The target is a bacterial four helix bundle protein.

Target sequence: MKGDDIAERLLDFSARIVKLANALPKSTVGMHVCGQIVRSGTSAGANYEEARGAESKSDFVHKLAISLKELRETRYWLKVISRTELIAPARMRRITQEADELCRIVSKSISTVRQRKPNAEKRR

Starting binder sequence: DEEEEEEIIEEFFEDLEEELEEISEEFERALDKLMKKKRRMKNGGSDPDGKKKVKKLEMEMIKLLDKFPDQMQEYEDVEIEMFEFLFERQ

Computed backbone of the complex, before any changes:
């Protein structure tokens, strides 16, 4: 339900990252950023799918943390692309905003899981 | 105890974000310097060493750009271990 919507957004995001990477210039810096952002940008969605199949709360949070790490790295590379003008900053606005939103969503999901144990005896 | 451990983890995340912001400011200054140098090279593009200088500058840019993800990876590995520790324990 809610996880299905987020997973679809992350899949769409991954596709947009691959398309954007194809637009990077073939300079030394451009090719380096291309490799980095494709890896991190597609790994975020893959780890989110792994989280959806998690067998425990601990495994779920672990996979979400990895997904968040990859999203934060992807957001960093998007900002690099803008600051180095590898792609015109105006063209980078929407994808960077989506990366920010996805980071917040996954971070909130992790925080929600942590806060479900305020003072009760810890399960397990 | 669990409340203390959760507070430590929350403080770790806050410290991580602050560290990333601090690195970002140093990064921005260093990047601006390199970008200005790169623009000057385009204006003097008749230099026979120009391509070599541009490639050397771009390798320097890559070294700078990789510092942040490398450092972030180090902190995030600790973060993941802390999550496993807290959620695996009884």
């Amino acid at each position: 339900m809610k996880g299905d919507d987020i997973a679809e957004r992350l899949l769409d995001f991954s596709a947009r990252i691959v398309k954007l990477a194809n637009a990077l210039p073939k300079s030394t810096v451009g090719m380096h950023v291309c490799g980095q952002i494709v890896r991190s940008g597609t790994s975020a969605g893959a780890n989110y799918e792994e989280a959806r199949g998690a067998e425990s709360k601990s495994d779920f949070v672990h996979k979400l943390a990895i997904s968040l790490k990859e999203l934060r790295e992807t957001r960093y590379w998007l900002k690099v692309i803008s600051r180095t003008e590898l792609i015109a900053p105006a063209r980078m606005r929407r994808i960077t905003q989506e990366a920010d939103e996805l980071c917040r969503i996954v971070s909130k999901s992790i925080s929600t899981v942590r806060q479900r144990k305020p003072n009760a005896e810890k399960r397990r | 105890d669990e409340e203390e451990e959760e507070e430590i983890i929350e403080e770790f995340f806050e410290d991580l974000e602050e560290e990333l912001e601090e690195i970002s400011e140093e990064f921005e200054r260093a990047l601006d310097k390199l970008m200005k140098k790169k623009r000057r090279m385009k204006n003097g593009g008749s230099d026979p060493d120009g391509k070599k200088k541009v490639k050397k500058l771009e390798m320097e840019m890559i070294k700078l750009l990789d510092k942040f993800p490398d450092q972030m990876q180090e902190y995030e590995d600790v973060e993941i271990e802390m999550f496993e520790f807290l959620f695996e324990r009884q």

All the structures and outcomes below are computational predictions, not measurements.

## Mutant 1

Is Glu88Val predicted to give a stronger binder than the starting design, a weaker one, or no change?

Result: Weaker, by prediction. Near the end of the binder's second helix, Glu88 lies against the target's Ser58 and hydrogen-bonds to it. Valine only grazes that serine, and the binder's Ile80 loses touch with target Ile66. The missing hydrogen bond probably contributes, and the starting design remains the current lead.

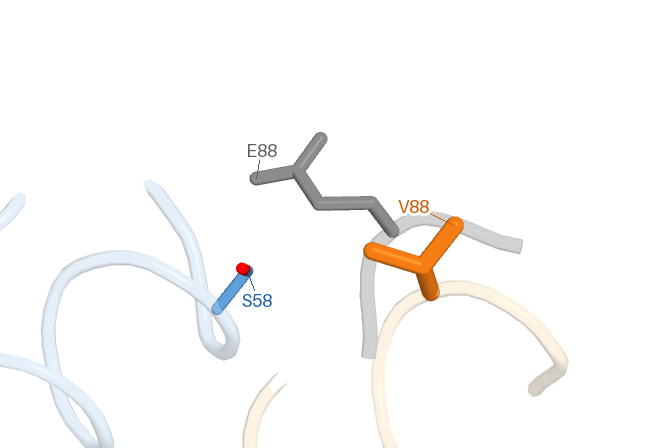
Glu88Val beside target Ser58, with the old side chain gray, the new one orange and target residues blue. Dashes in these pictures mark polar contacts in a single prediction; the text goes by what most predictions agree on, which may be fewer bonds.

## Mutant 2

Is Glu79Val a predicted upgrade?

Result: No, a large predicted downgrade, so it is dropped. Glu79, in the binder's second helix, only brushes the target's Arg72, yet with valine the complex cannot be modelled with confidence. So faint a contact explains little, though the acid may complement the arginine's charge, and valine is a poorer helix former.

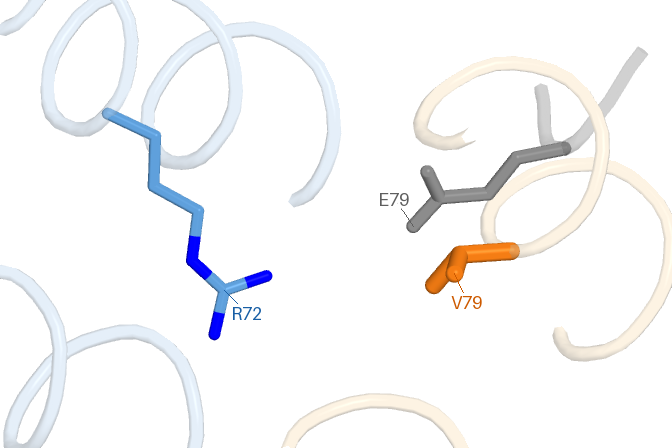
Glu79Val with target Arg72.

## Mutant 3

True or false: the mutant with Ser24Asp and Pro69Arg is predicted to bind about as well as the current lead.

Result: False; it is predicted to bind better and becomes the current lead. In the binder's first helix, Asp24 forms a salt bridge with target Arg83, where serine had no lasting contact. In the second, Pro69 rested against the target's Tyr76 and Trp77. Arginine keeps both contacts, hydrogen-bonds to target Gln36 and pairs with target Glu73.

Arginine seems well suited here, with a long stem for the aromatic rings and a charged tip for their polar neighbors. However, the binder also repositions, and neither edit can take the credit alone.

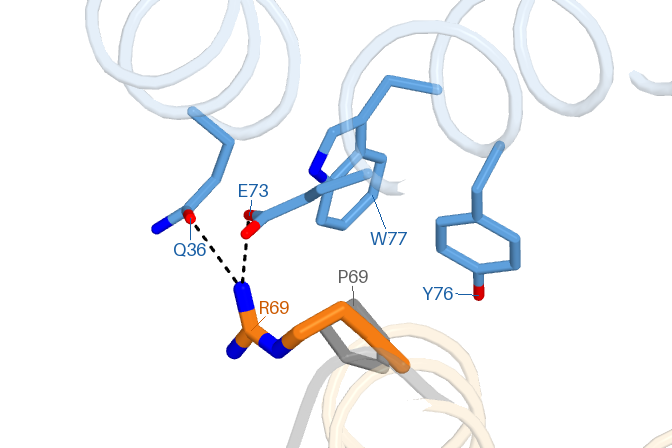
Pro69Arg with target Gln36, Glu73, Tyr76 and Trp77.

## Mutant 4

Could you tell me whether Leu65Val with Arg69Leu improves predicted affinity?

Result: No, predicted affinity drops sharply, and the current lead stands. Both edits lie in the binder's second helix. Leu65 touched the target's Trp77 and Val80 and made a backbone hydrogen bond with Tyr76. The shorter valine touches Tyr76 and Trp77 but loses Val80 and the bond. Leu69 keeps only a contact with target Glu73, giving up arginine's polar bonds and both rings. The binder shifts too, and either edit could be responsible.

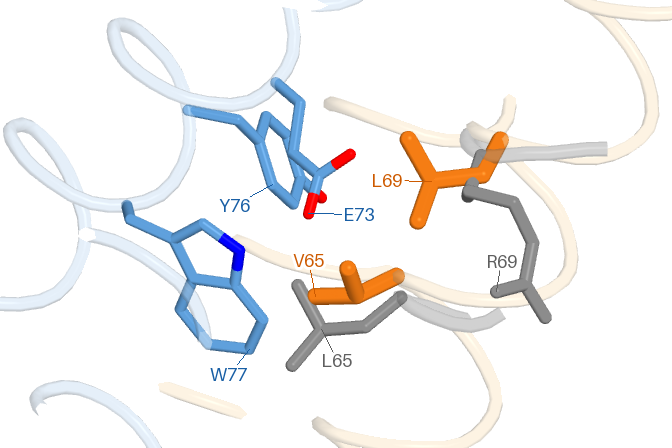
Arg69Leu and Leu65Val with target Glu73, Tyr76 and Trp77, the old binder overlaid on the new pose.

## Mutant 5

Does Phe68Leu bring about stronger predicted binding than the current lead's?

Result: No, predicted binding weakens, so phenylalanine stays. Both side chains reach the target's Tyr76 from the binder's second helix, so the contacts alone do not explain the loss. Phenylalanine's broad ring may fit the tyrosine better than leucine does.

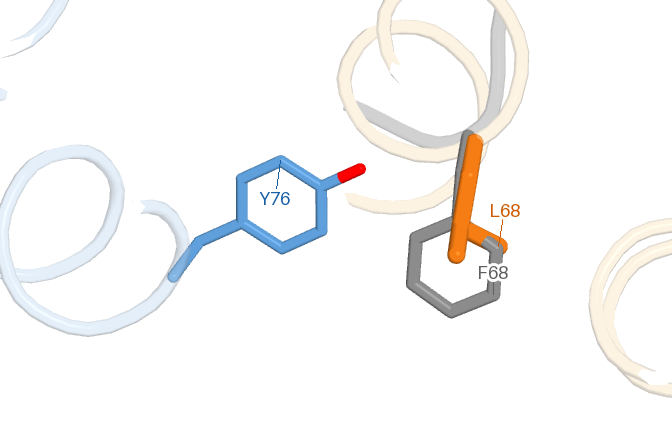
Phe68Leu with target Tyr76.

## Mutant 6

Where does the prediction place Met59Gly: stronger binder, weaker binder, or no change?

Result: A weaker predicted binder, which is set aside. Met59, in the binder's second helix, just skims target Thr28, and glycine makes no consistent contact. Nearby, the binder's Glu58 loses hydrogen bonds to target Ser27 and the backbone of Val29, and its Met61 parts from Val29. Flexible glycine may loosen the helix that holds these neighbors in place.

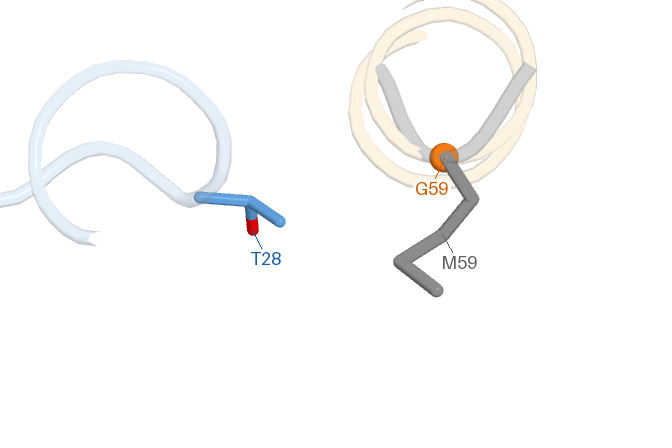
Met59Gly with target Thr28.

## Mutant 7

Is Gln73Met expected to be an upgrade?

Result: Yes, a predicted upgrade, and the new current lead. Gln73, in the binder's second helix, touched target Lys69 and hydrogen-bonded to target Glu73. Methionine gives up the bond and nestles against both, plausibly because its flexible nonpolar chain suits the carbon stems of these charged residues.

The binder also settles differently, which may contribute. Its Asp24 switches from target Arg83 to Lys79, its Phe27 moves from target Thr84 to Tyr76, and its Met35 meets Thr84.

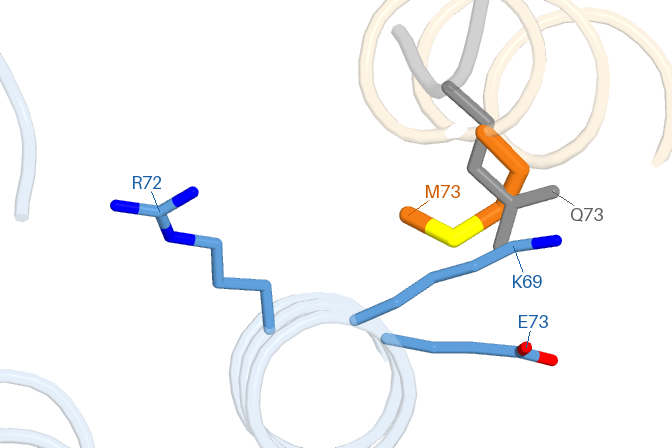
Gln73Met with target Lys69, Arg72 and Glu73.

## Mutant 8

True or false: combining Glu25Ala, Leu31Phe and Glu58Gln leaves predicted binding about equal to the current lead's.

Result: False; predicted binding is much worse, and none is kept. In the binder's first helix, position 25 makes no regular contact either way, while Phe31 keeps leucine's contact with target Thr84 but loses Arg83. In the second, Gln58 stays against target Thr28 and Val29 and adds a hydrogen bond to Thr28. The binder moves, undoing the contacts its Asp24, Phe27 and Met35 had just gained. This mutant cannot separate the three effects.

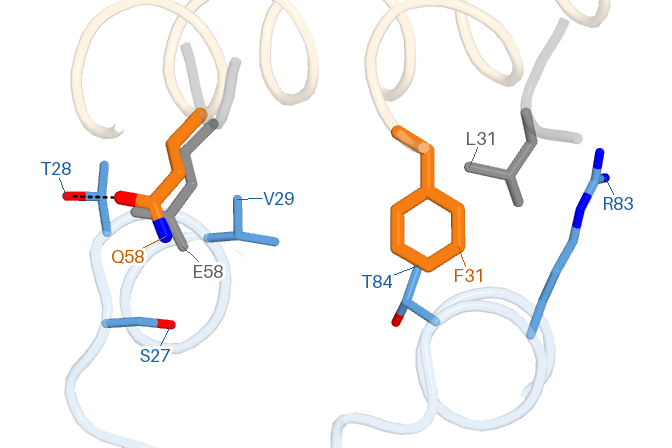
Glu58Gln and Leu31Phe with target Ser27, Thr28, Val29, Arg83 and Thr84.

## Mutant 9

Would you say that Arg69Tyr improves predicted affinity?

Result: No, predicted affinity falls steeply, and arginine stays. The binder's Arg69 engages target Gln36, Glu73, Tyr76 and Trp77, whereas the tyrosine mutant yields no reliable model of the complex. A rigid, neutral ring cannot form the salt bridge to Glu73, which likely contributes to the loss.

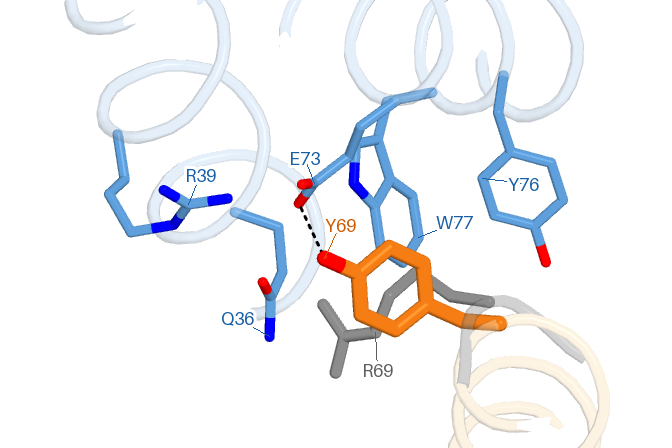
Arg69Tyr with target Gln36, Arg39, Glu73, Tyr76 and Trp77.

## Mutant 10

Do Asp66Ala and Phe68Ser together bring about stronger predicted binding?

Result: No, predicted binding weakens greatly, and both are discarded. In the binder's second helix, Asp66 touched and hydrogen-bonded to target His32, and alanine does neither. Ser68 still meets target Tyr76 but offers far less surface than phenylalanine. The binder's Arg69 also loses its bond to target Gln36 and comes near the like-charged target Arg39. Any of these changes could contribute.

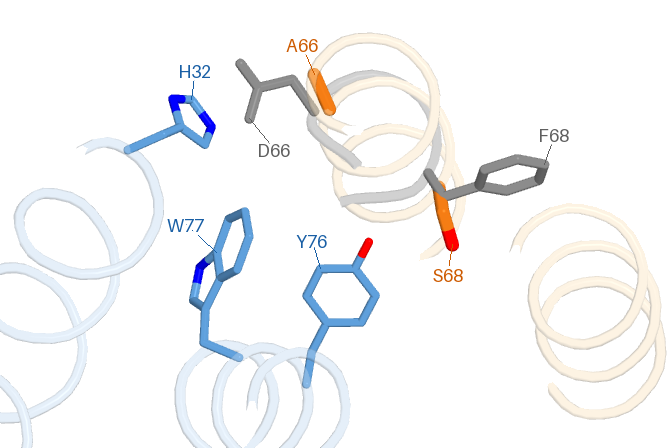
Asp66Ala and Phe68Ser with target His32, Tyr76 and Trp77.

## Mutant 11

Sort the mutant with Asp32Ala, Lys55Glu and Phe68Met by predicted binding: stronger, weaker, or no change.

Result: Far weaker, by prediction, so the current lead holds. Position 32, in the binder's first helix, has no stable contact before or after. In the second helix, Lys55 hydrogen-bonded to target Thr28, which glutamate scarcely reaches, and Met68 keeps touching target Tyr76, though without a ring. The binder also shifts. The lost bond and ring are plausible causes, but neither is isolated.

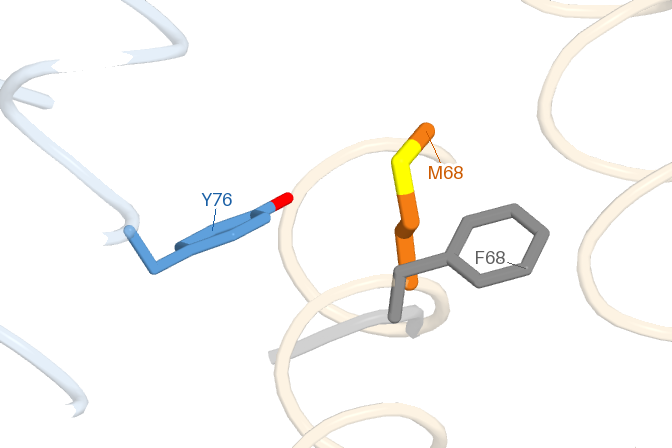
Phe68Met with target Tyr76.

## Mutant 12

Does Phe27Tyr count as a predicted upgrade?

Result: No, a predicted downgrade, and it is not kept. Either ring reaches the target's Tyr76 from the binder's first helix, but with tyrosine the salt bridge between binder Asp24 and target Lys79 disappears. The added hydroxyl may disturb that neighboring pair.

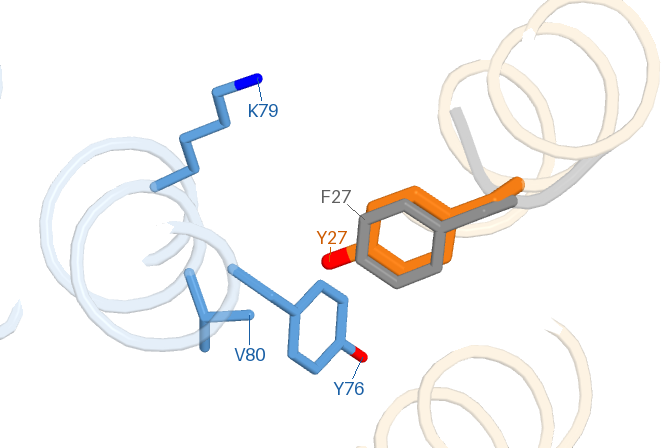
Phe27Tyr with target Tyr76, Lys79 and Val80.

## Mutant 13

True or false: with Asp24Ser, Ile80Trp and Glu88Tyr, the binder is predicted to match the current lead.

Result: False; it is predicted to bind worse and is dropped. Ser24 forfeits the first helix's salt bridge to target Lys79. In the second helix, Ile80 sat against target Ala65, Ile66 and Lys69, while tryptophan meets target Arg75 instead. Tyr88 glances off Lys79, where glutamate by now had no consistent partner. The binder is displaced, perhaps because tryptophan is too bulky for isoleucine's site, though the three edits are not tested separately.

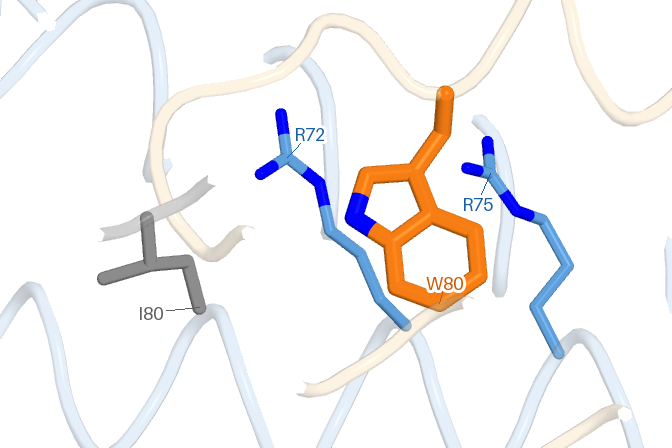
Ile80Trp with target Arg72 and Arg75, the old binder overlaid on the new pose.

## Mutant 14

Can you tell whether Phe27Trp, Phe68Trp and Arg69Tyr together improve predicted affinity?

Result: No, predicted affinity drops a long way, leaving the current lead in place. The binder's Trp27 meets target Val80 instead of Tyr76, while its Trp68 stays with Tyr76. Its Tyr69 now finds a place against target Glu73, Tyr76 and Trp77 and hydrogen-bonds to Glu73, but lacks arginine's salt bridge and bond to target Gln36. Arg69Tyr was very costly alone, so the tryptophans' effects remain unclear.

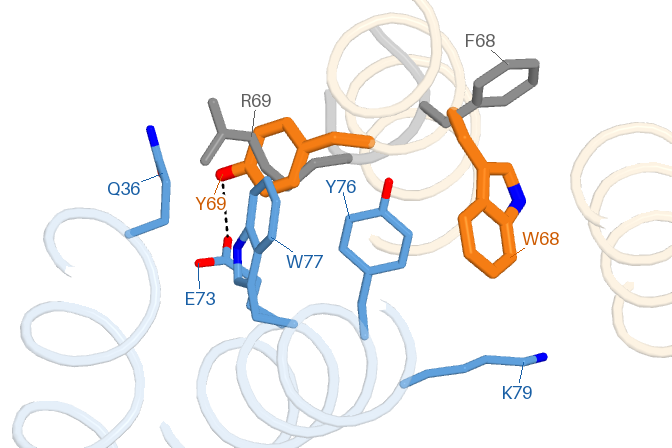
Arg69Tyr and Phe68Trp with target Gln36, Glu73, Tyr76, Trp77 and Lys79.

## Mutant 15

Do Glu14Arg, Glu17Thr and Ile80Ala produce stronger predicted binding than the current lead's?

Result: No, predicted binding weakens, and none carries forward. Positions 14 and 17, in the binder's first helix, have no regular target partners before or after. In the second helix, alanine loses Ile80's contacts with target Ala65, Ile66 and Lys69. That emptied patch is a likely cause, although the other edits also alter the binder's charge.

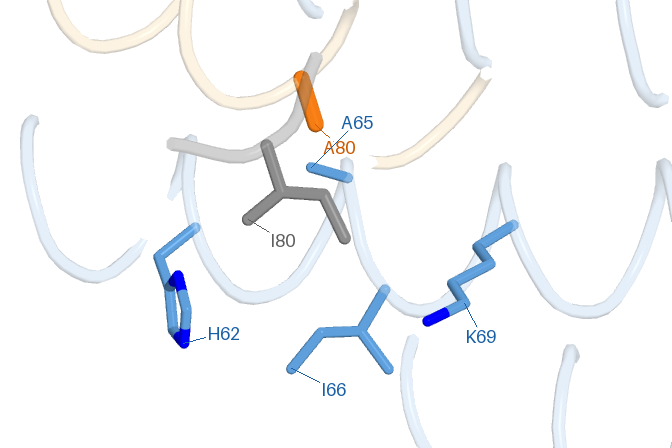
Ile80Ala with target His62, Ala65, Ile66 and Lys69.

## Mutant 16

Which bin fits the prediction for Glu5Gln, Lys36Arg and Leu64Met together: stronger binder, weaker binder, or no change?

Result: A stronger predicted binder, which becomes the current lead. Positions 5 and 36, in the binder's first helix, make no lasting target contact either way. In the second helix, Met64 loses leucine's faint touch on target Tyr76. The binder's Phe27 does gain a contact with target Val80, but the edited residues' own contacts do not explain the improvement.

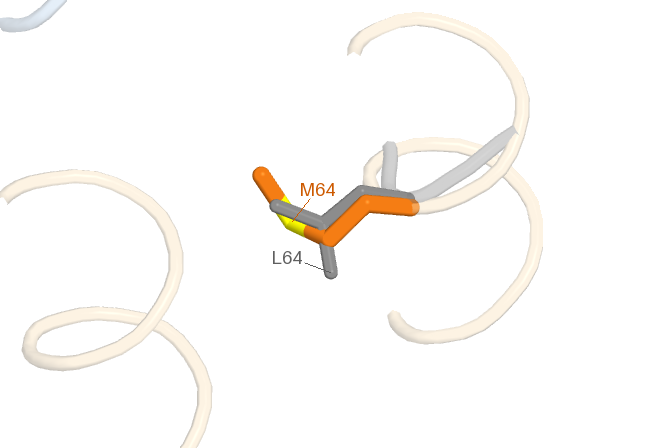
Leu64Met, with no target residue near enough to be drawn.

## Mutant 17

Is Glu58Gln on its own a predicted upgrade?

Result: No, a large predicted downgrade, so glutamate stays. As in mutant 8, the binder's Gln58 keeps its contacts with target Thr28 and Val29 and gains a hydrogen bond to Thr28. But the binder repositions: its Glu6 and Asp24 lose salt bridges to target Arg114 and Lys79, Asp24 turns to target Arg83, and Phe27 leaves target Tyr76. The negative charge may help set the binder's placement, and this edit could account for much of mutant 8's loss.

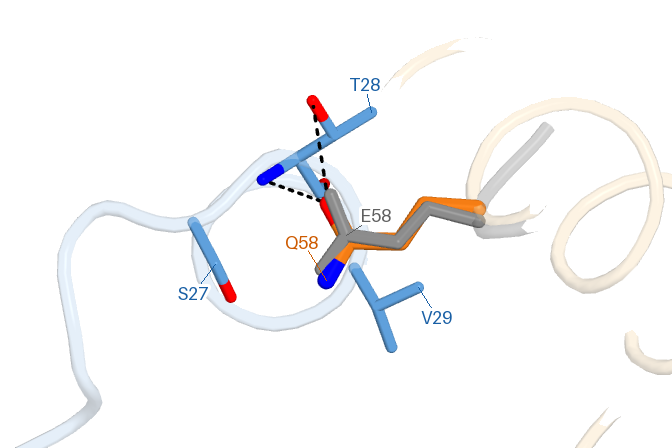
Glu58Gln with target Ser27, Thr28 and Val29.

## The final design

The best design is mutant 16, carrying Glu5Gln, Ser24Asp, Lys36Arg, Leu64Met, Pro69Arg and Gln73Met. It is predicted to bind far better than the starting design, with a confidently modelled interface.

Final binder sequence: DEEEQEEIIEEFFEDLEEELEEIDEEFERALDKLMRKKRRMKNGGSDPDGKKKVKKLEMEMIKMLDKFRDQMMEYEDVEIEMFEFLFERQ

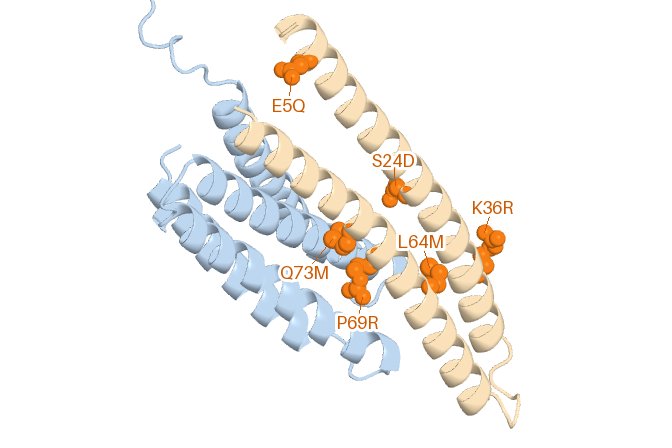
The final complex, with the target pale blue, the binder pale orange and side chains that differ from the start as orange spheres.

## What this target wants

The predictions favor nonpolar side chains around the target's Tyr76, Trp77 and Val80: phenylalanine at binder positions 27 and 68 and, less certainly, leucine at 65. Beside them, they favor arginine at 69, which lies along the rings and reaches target Gln36 and Glu73. Further along the binder's second helix, methionine suits 73 and isoleucine appears to suit 80. The binder's Ile62, Phe83 and Phe87 also make nonpolar contacts but were never varied.

Around this core, the predictions favor acids. The binder's Glu58 sits by target Thr28 and Val29, and its Glu79 pairs with target Arg72 in the final design. Glu88 also outperformed valine in the starting design. Binder Asp24, facing target Lys79, and Asp66, facing target His32, look useful but were changed only in combinations.

The predictions argue against neutralizing binder positions 58, 69 or 79, putting glycine at 59, using leucine at 68 or tyrosine at 27, and probably making 80 much larger or smaller. They also show that an extra hydrogen bond need not help when the rest of the interface moves with it.